User: The target is an HhH-GPD-type base excision DNA repair protein from Actinomycetes.

Target sequence: MPNLQLTGDPVADALLSDDPFALLTGMLLDQQIPMEVAFAGPKKIADRMGGLDPHEIAGRDPEEFAALFAEKPAVHRFPGSMAGRVQALAAAVVEQYGGDTTALWTAGDPDGAEV

Starting minibinder: QSKKKRKIQAENFKIMIKKLGPKVFKKLVKLLKKKTGDSESDHAKEVADMLLNAYEKMEKFVKKVEKEEKQ

Structure prediction before any mutation:
Amino acid sequence: MPNLQLTGDPVADALLSDDPFALLTGMLLDQQIPMEVAFAGPKKIADRMGGLDPHEIAGRDPEEFAALFAEKPAVHRFPGSMAGRVQALAAAVVEQYGGDTTALWTAGDPDGAEV
Amino acid sequence: QSKKKRKIQAENFKIMIKKLGPKVFKKLVKLLKKKTGDSESDHAKEVADMLLNAYEKMEKFVKKVEKEEKQ
Repeated sequence: MPNLQLTGDPVADALLSDDPFALLTGMLLDQQIPMEVAFAGPKKIADRMGGLDPHEIAGRDPEEFAALFAEKPAVHRFPGSMAGRVQALAAAVVEQYGGDTTALWTAGDPDGAEV
Repeated sequence: QSKKKRKIQAENFKIMIKKLGPKVFKKLVKLLKKKTGDSESDHAKEVADMLLNAYEKMEKFVKKVEKEEKQ
């Protein structure tokens, strides 16, 4: 079994288990909608963009990125504002960790320690 | 039934908290709050608050389920 059982969709659950940025994105989306819907959002974004790379998300034209959220079924009930918030999250991850989300979570020591 | 679902959800949250790492998560939240110097401040601040709320909700749920198991 995958580690997480959040969405009822094993493909979405595997993405959340394997990709820390997907996990963060789901946590952010878990606002004013059912948790299962929020955590299904990262797979929707990944399907519509061809991946879930923080560099690509942070650099995407804001109007284009928001349009991805609004495609049916929508990523969120409030797709415009949530798209902007996801881009802000992606930008912070890129700034802090160079977009290497595996190092963000599995390294265990984020405070500027270089190995 | 619903107790089984609560146990599965508590296990999910334990895994998520472990993956996030509290030092790494707090640094990310602090960075987001710090980006508030200019026009982009409202977005980053909201993201920080939303992530903190989600993290705290997960912690509270895990502790609640653990108390029920120790009865």

Reply: Every structure and outcome here is a computed prediction, with no affinity measurement behind it.

User: What does p.Lys27Arg + p.Leu32Asp do to the starting binder?

Reply: Predicted affinity decreases. Both mutations sit in binder helix 2. Arg27 adds a hydrogen bond to the backbone of target Gln96, but Asp32 gives up the leucine's contact with target Ala92. Replacing a nonpolar contact with a charge plausibly costs more than the new bond returns. The starting design remains the parent.

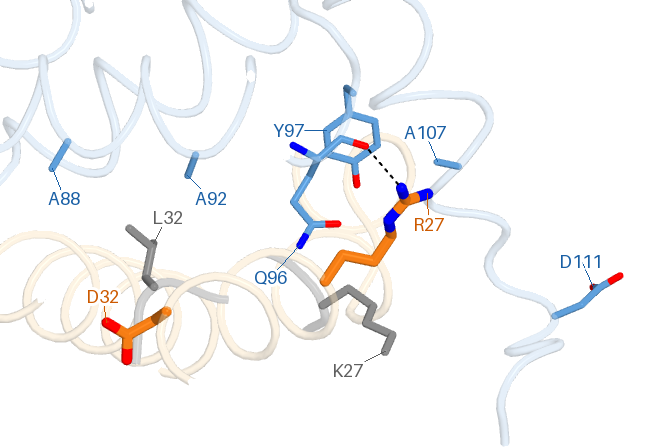
p.Lys27Arg + p.Leu32Asp near target Ala92, Gln96 and Tyr97, with old side chains gray, new ones orange and target residues blue. Dashes in these pictures mark polar contacts in a single prediction; the text counts only contacts that most of the models share.

User: And p.Val24Arg + p.Met50Ile?

Reply: This candidate ranks higher and becomes the parent. In helix 2, Val24 rests against target Leu104, whereas the longer Arg24 reaches Trp105 and Pro110, with hydrogen bonds involving Gln96 and Pro110. Ile50, in helix 3, keeps the methionine's contacts with target Leu28, Gln31 and Arg85. The visible change is mostly at position 24, but neither mutation is tested alone.

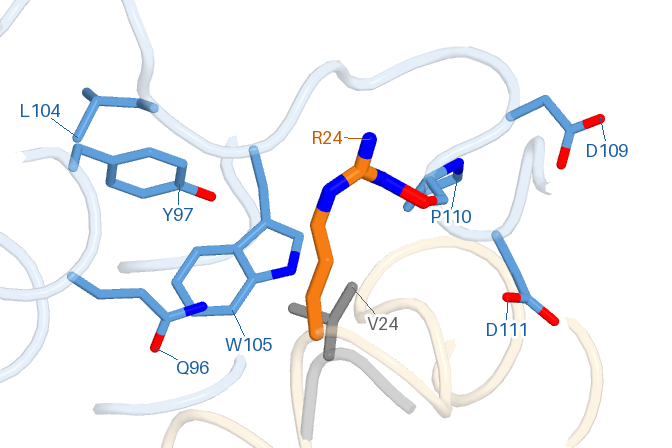
p.Val24Arg beside target Gln96, Leu104, Trp105 and Pro110.

User: How about p.Gln9Leu + p.Lys19Asp, in helix 1?

Reply: Predicted affinity is essentially unchanged, so the parent stays. Leu9 settles against target Met35, which the glutamine only grazes, while the short Asp19 loses the lysine's hydrogen bond to the backbone of target Ser17. The two effects may cancel.

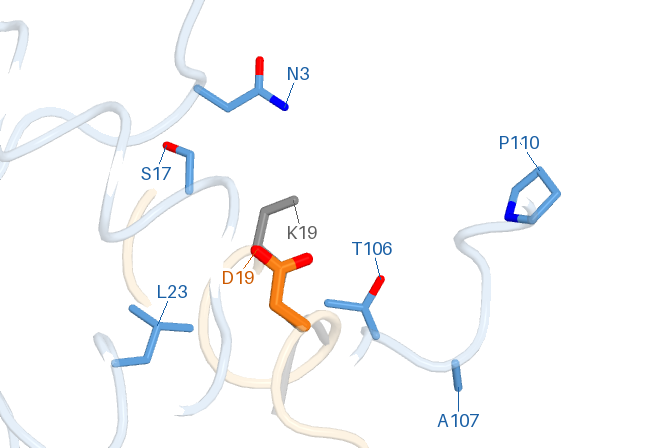
p.Lys19Asp near target Ser17 and Leu23.

User: What happens with p.Arg24Leu + p.Ala44Met?

Reply: The result is a predicted loss. Leu24 trades the arginine's hydrogen bonds and its contact with target Trp105 and Pro110 for contact with Ala107. Met44, in helix 3, leans on target Ala88, but the pair still falls short and is dropped.

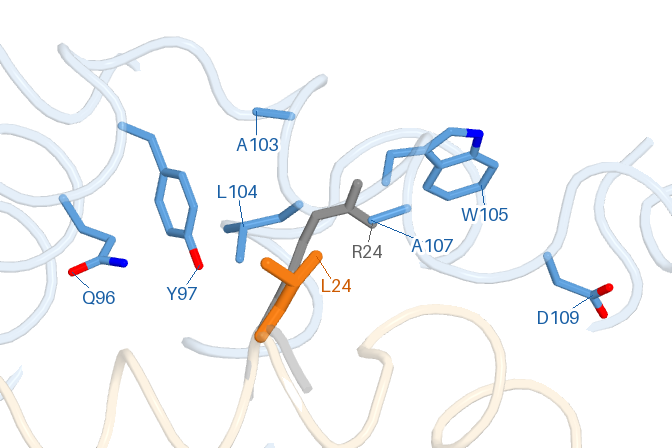
p.Arg24Leu near target Gln96, Trp105 and Ala107.

User: And p.Arg24Pro + p.Glu46Asp?

Reply: It ranks level with the parent, which is kept. Pro24 lies against target Leu104, and there is a backbone hydrogen bond with Tyr97. Asp46, in helix 3, preserves the salt bridge to target Arg85 despite being shorter. Arginine therefore seems replaceable at position 24.

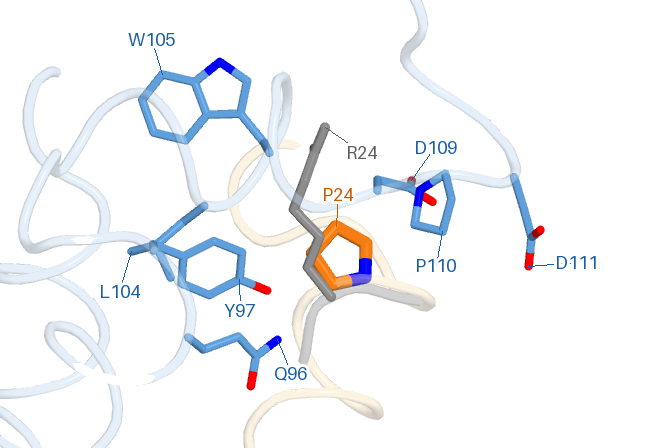
p.Arg24Pro near target Tyr97, Leu104 and Trp105.

User: What of p.Leu20Met + p.Lys23Ser + p.Leu28Tyr + p.Glu46Ala?

Reply: Predicted affinity decreases, and none is retained. Binder Leu28, in helix 2, nestles among target Leu24, Ala92, Val93 and Trp105; the bulkier tyrosine meets Tyr97 and Leu104 instead. Met20 loses target Leu23 and Leu24 while gaining Trp105, and Ala46 cannot form the salt bridge to target Arg85. Position 23 makes no lasting contact either way. Any of these losses could contribute.

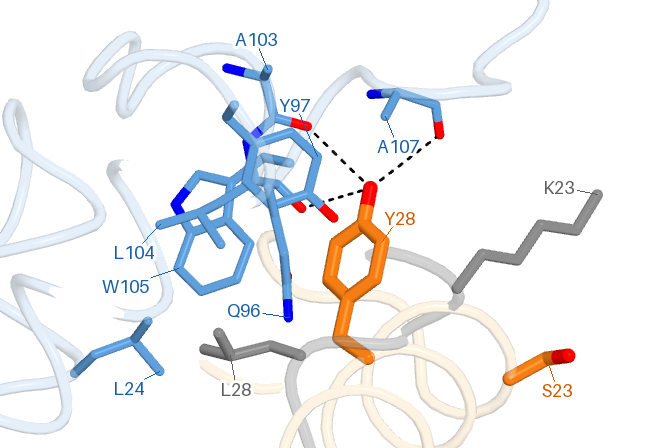
p.Leu28Tyr + p.Lys23Ser, shown with target Leu24, Tyr97, Leu104 and Trp105.

User: How does p.Met16Lys + p.Lys23Met fare?

Reply: It gives a large predicted loss and is discarded. Met16, in helix 1, fits among target Leu4, Leu6, Leu23 and Phe39, while Lys16 keeps only Leu6 and Leu23. Since binder position 23 stays clear of the target, the likelier cause is placing a charge in this hydrophobic patch.

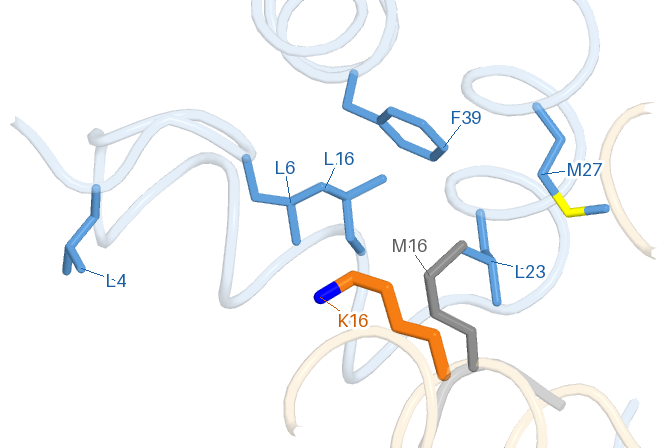
p.Met16Lys among target Leu4, Leu6, Leu23 and Phe39.

User: And p.Leu20Phe + p.Leu31Lys?

Reply: The candidate ranks lower, and the binder shifts on the target. Phe20, in helix 1, exchanges target Met27 for Trp105. Lys31, in helix 2, leaves target Ala92 and Glu95 and lies along Gln96 and Tyr97. Extra bulk or new charge may unseat the helices, so the parent keeps both leucines.

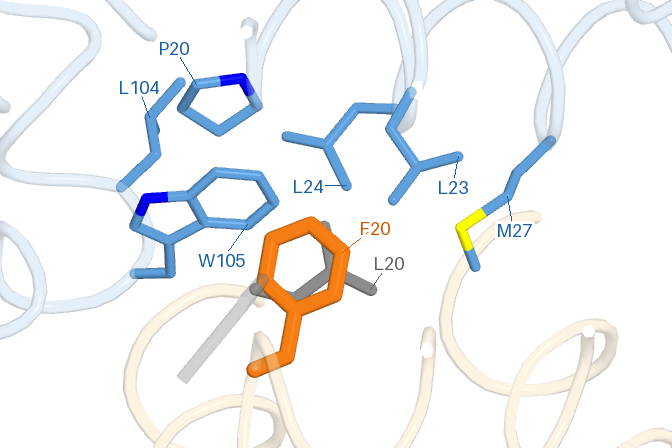
p.Leu20Phe beside target Leu23, Leu24, Met27 and Trp105.

User: What does p.Leu28Arg + p.Leu31Gln do?

Reply: Predicted affinity decreases sharply, and the binder adopts a different orientation. Arg28 leaves the hydrophobic site around target Leu24 and Val93 and hydrogen-bonds to the backbone of Asp30. Gln31 has no stable partner. Making both leucines polar probably removes helix 2's anchor, and the parent stands.

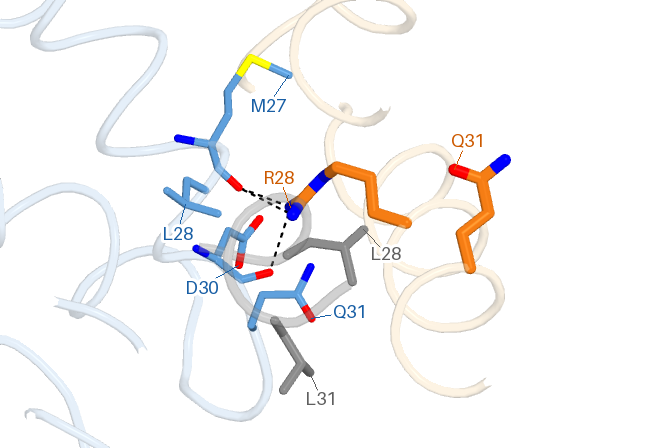
p.Leu28Arg + p.Leu31Gln near target Met27, Leu28, Asp30 and Gln31, with the old binder overlaid on the new pose.

User: What about p.Lys18Met + p.Lys35Phe?

Reply: There is no clear predicted change, and neither is adopted. In the loop after helix 2, Phe35 replaces a salt bridge to target Glu95 with packing against Ala92 and Glu95, apparently an even trade. Binder position 18 only skims the target with either residue.

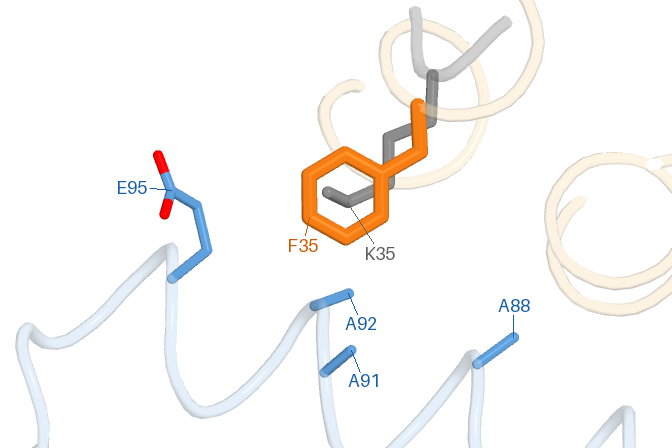
p.Lys35Phe beside target Ala92 and Glu95.

User: And p.Lys19Ile + p.Ala54Phe?

Reply: This brings a predicted gain, making it the parent. Ile19 loses the hydrogen bond to target Ser17 but lies against Ser17, Pro20 and Leu23. In helix 3, Ala54 hardly reaches target Met27, whereas Phe54 spans Met27, Asp30, Met35 and Phe39. Both cover more nonpolar surface, a likely explanation, though their shares cannot be separated.

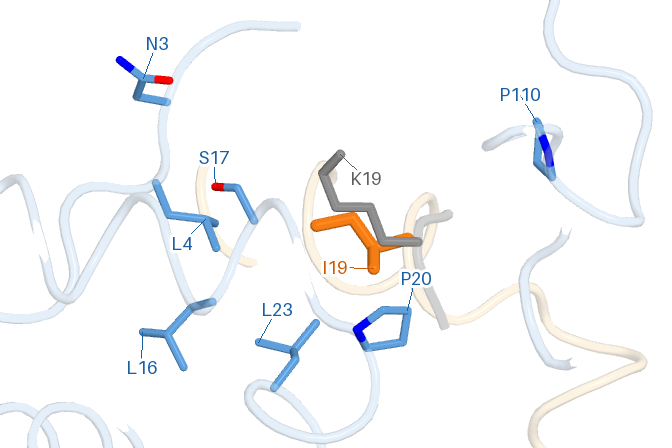
p.Lys19Ile beside target Ser17, Pro20 and Leu23.

User: How does p.Pro22Lys + p.Lys57Arg compare?

Reply: It ranks about the same, leaving the parent in place. Lys22, in helix 2, loses the proline's faint contact with target Asp111, and Arg57, in helix 3, merely brushes target Asp30. Both positions seem too peripheral to matter much.

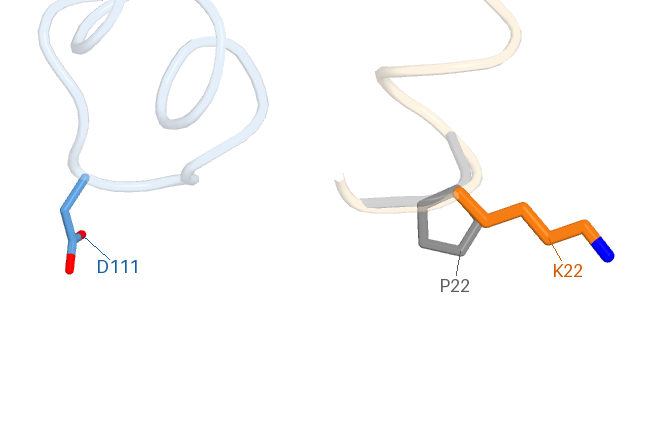
p.Pro22Lys near target Asp111.

User: And p.Arg24Met + p.Lys35Glu?

Reply: Predicted affinity holds steady, so the parent does too. Met24 keeps contact with target Trp105 and swaps Leu104 for Tyr97. Glu35 turns the salt bridge with target Glu95 into a pairing of like charges. That should be unfavorable, so either the bridge contributes little or the methionine compensates.

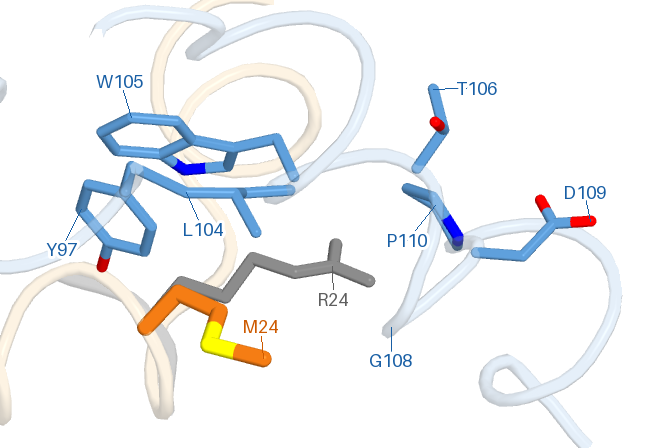
p.Arg24Met near target Tyr97, Leu104 and Trp105.

User: What happens with p.Lys5Glu + p.Glu11Gln + p.His43Asp + p.Glu46Asp?

Reply: Predicted affinity increases, and all four enter the parent. Positions 5 and 11, in helix 1, make no lasting target contact before or after. In helix 3, Asp43 loses the histidine's contact with target Gly84 but stays against Arg85, while Asp46 keeps the salt bridge and also packs against that arginine. More negative charge near target Arg85 may help, but the contacts do not settle the cause, and p.Glu46Asp brought no gain in its earlier pairing.

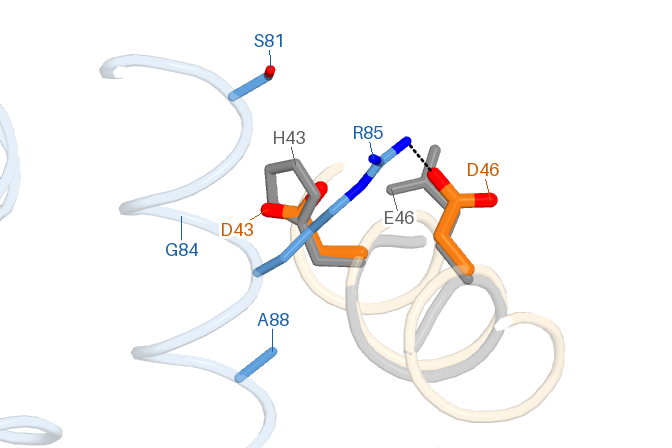
p.His43Asp + p.Glu46Asp around target Gly84 and Arg85.

User: What about p.Lys57Arg + p.Lys70Ala?

Reply: The ranking hardly moves, and the parent is unchanged. Arg57 again only grazes target Asp30, and position 70, at the end of helix 3, stays off the interface as lysine or alanine.

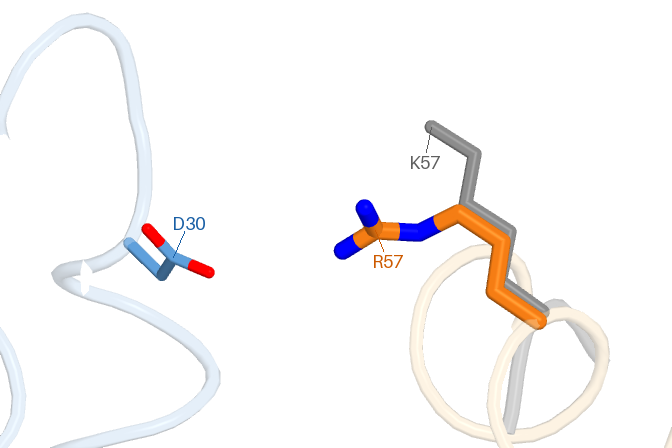
p.Lys57Arg near target Asp30.

User: And p.Ile8Lys + p.Pro22Lys?

Reply: Neither a gain nor a loss is predicted, so neither mutation is kept. Lys8, in helix 1, rests on target Gln5 as the isoleucine does, perhaps through the nonpolar stretch of its side chain. Binder position 22 has no stable contact in either form.

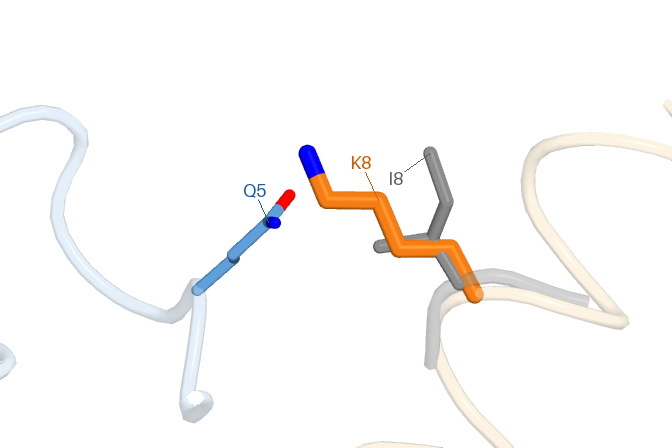
p.Ile8Lys beside target Gln5.

User: Which design is best overall?

Reply: The current parent, which ranks far higher than the start and has a confidently predicted interface. It carries p.Lys5Glu + p.Glu11Gln + p.Lys19Ile + p.Val24Arg + p.His43Asp + p.Glu46Asp + p.Met50Ile + p.Ala54Phe.

Final sequence: QSKKERKIQAQNFKIMIKILGPKRFKKLVKLLKKKTGDSESDDAKDVADILLNFYEKMEKFVKKVEKEEKQ

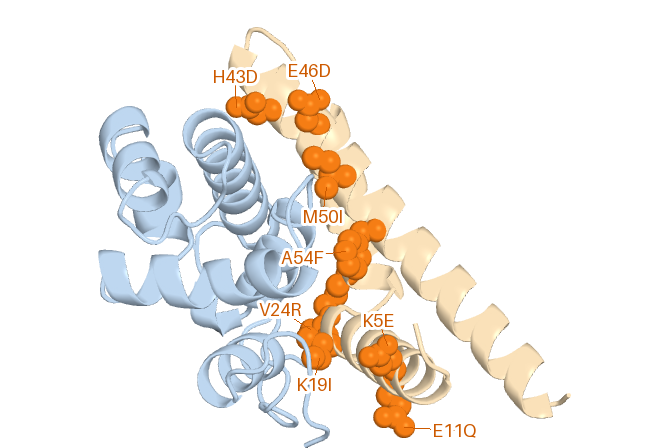
The final complex, with the target pale blue, the binder pale orange and side chains that differ from the start as orange spheres.

User: What does this target want from a binder?

Reply: The predictions favor a broad hydrophobic face. In helix 1, binder Met16, Ile19 and Leu20 cover the patch around target Leu23 and Met27, while Asn12 hydrogen-bonds to the backbone of target Gln5. In helix 2, leucines at 28, 31 and 32 suit the surface around target Ala92. In helix 3, Val47, Ile50 and Leu51 gather around target Leu28, and an aromatic ring at 54 reaches target Met27 and Phe39. Acidic residues at binder positions 43 and 46 complement target Arg85.

Binder positions 8, 22, 35, 57 and 70 appear tolerant, and position 24 accepts arginine, proline or methionine. The predictions argue against charged or polar replacements at 16, 28, 31 and 32, and against aromatic rings at 20 and 28, though each of these is seen only alongside other mutations.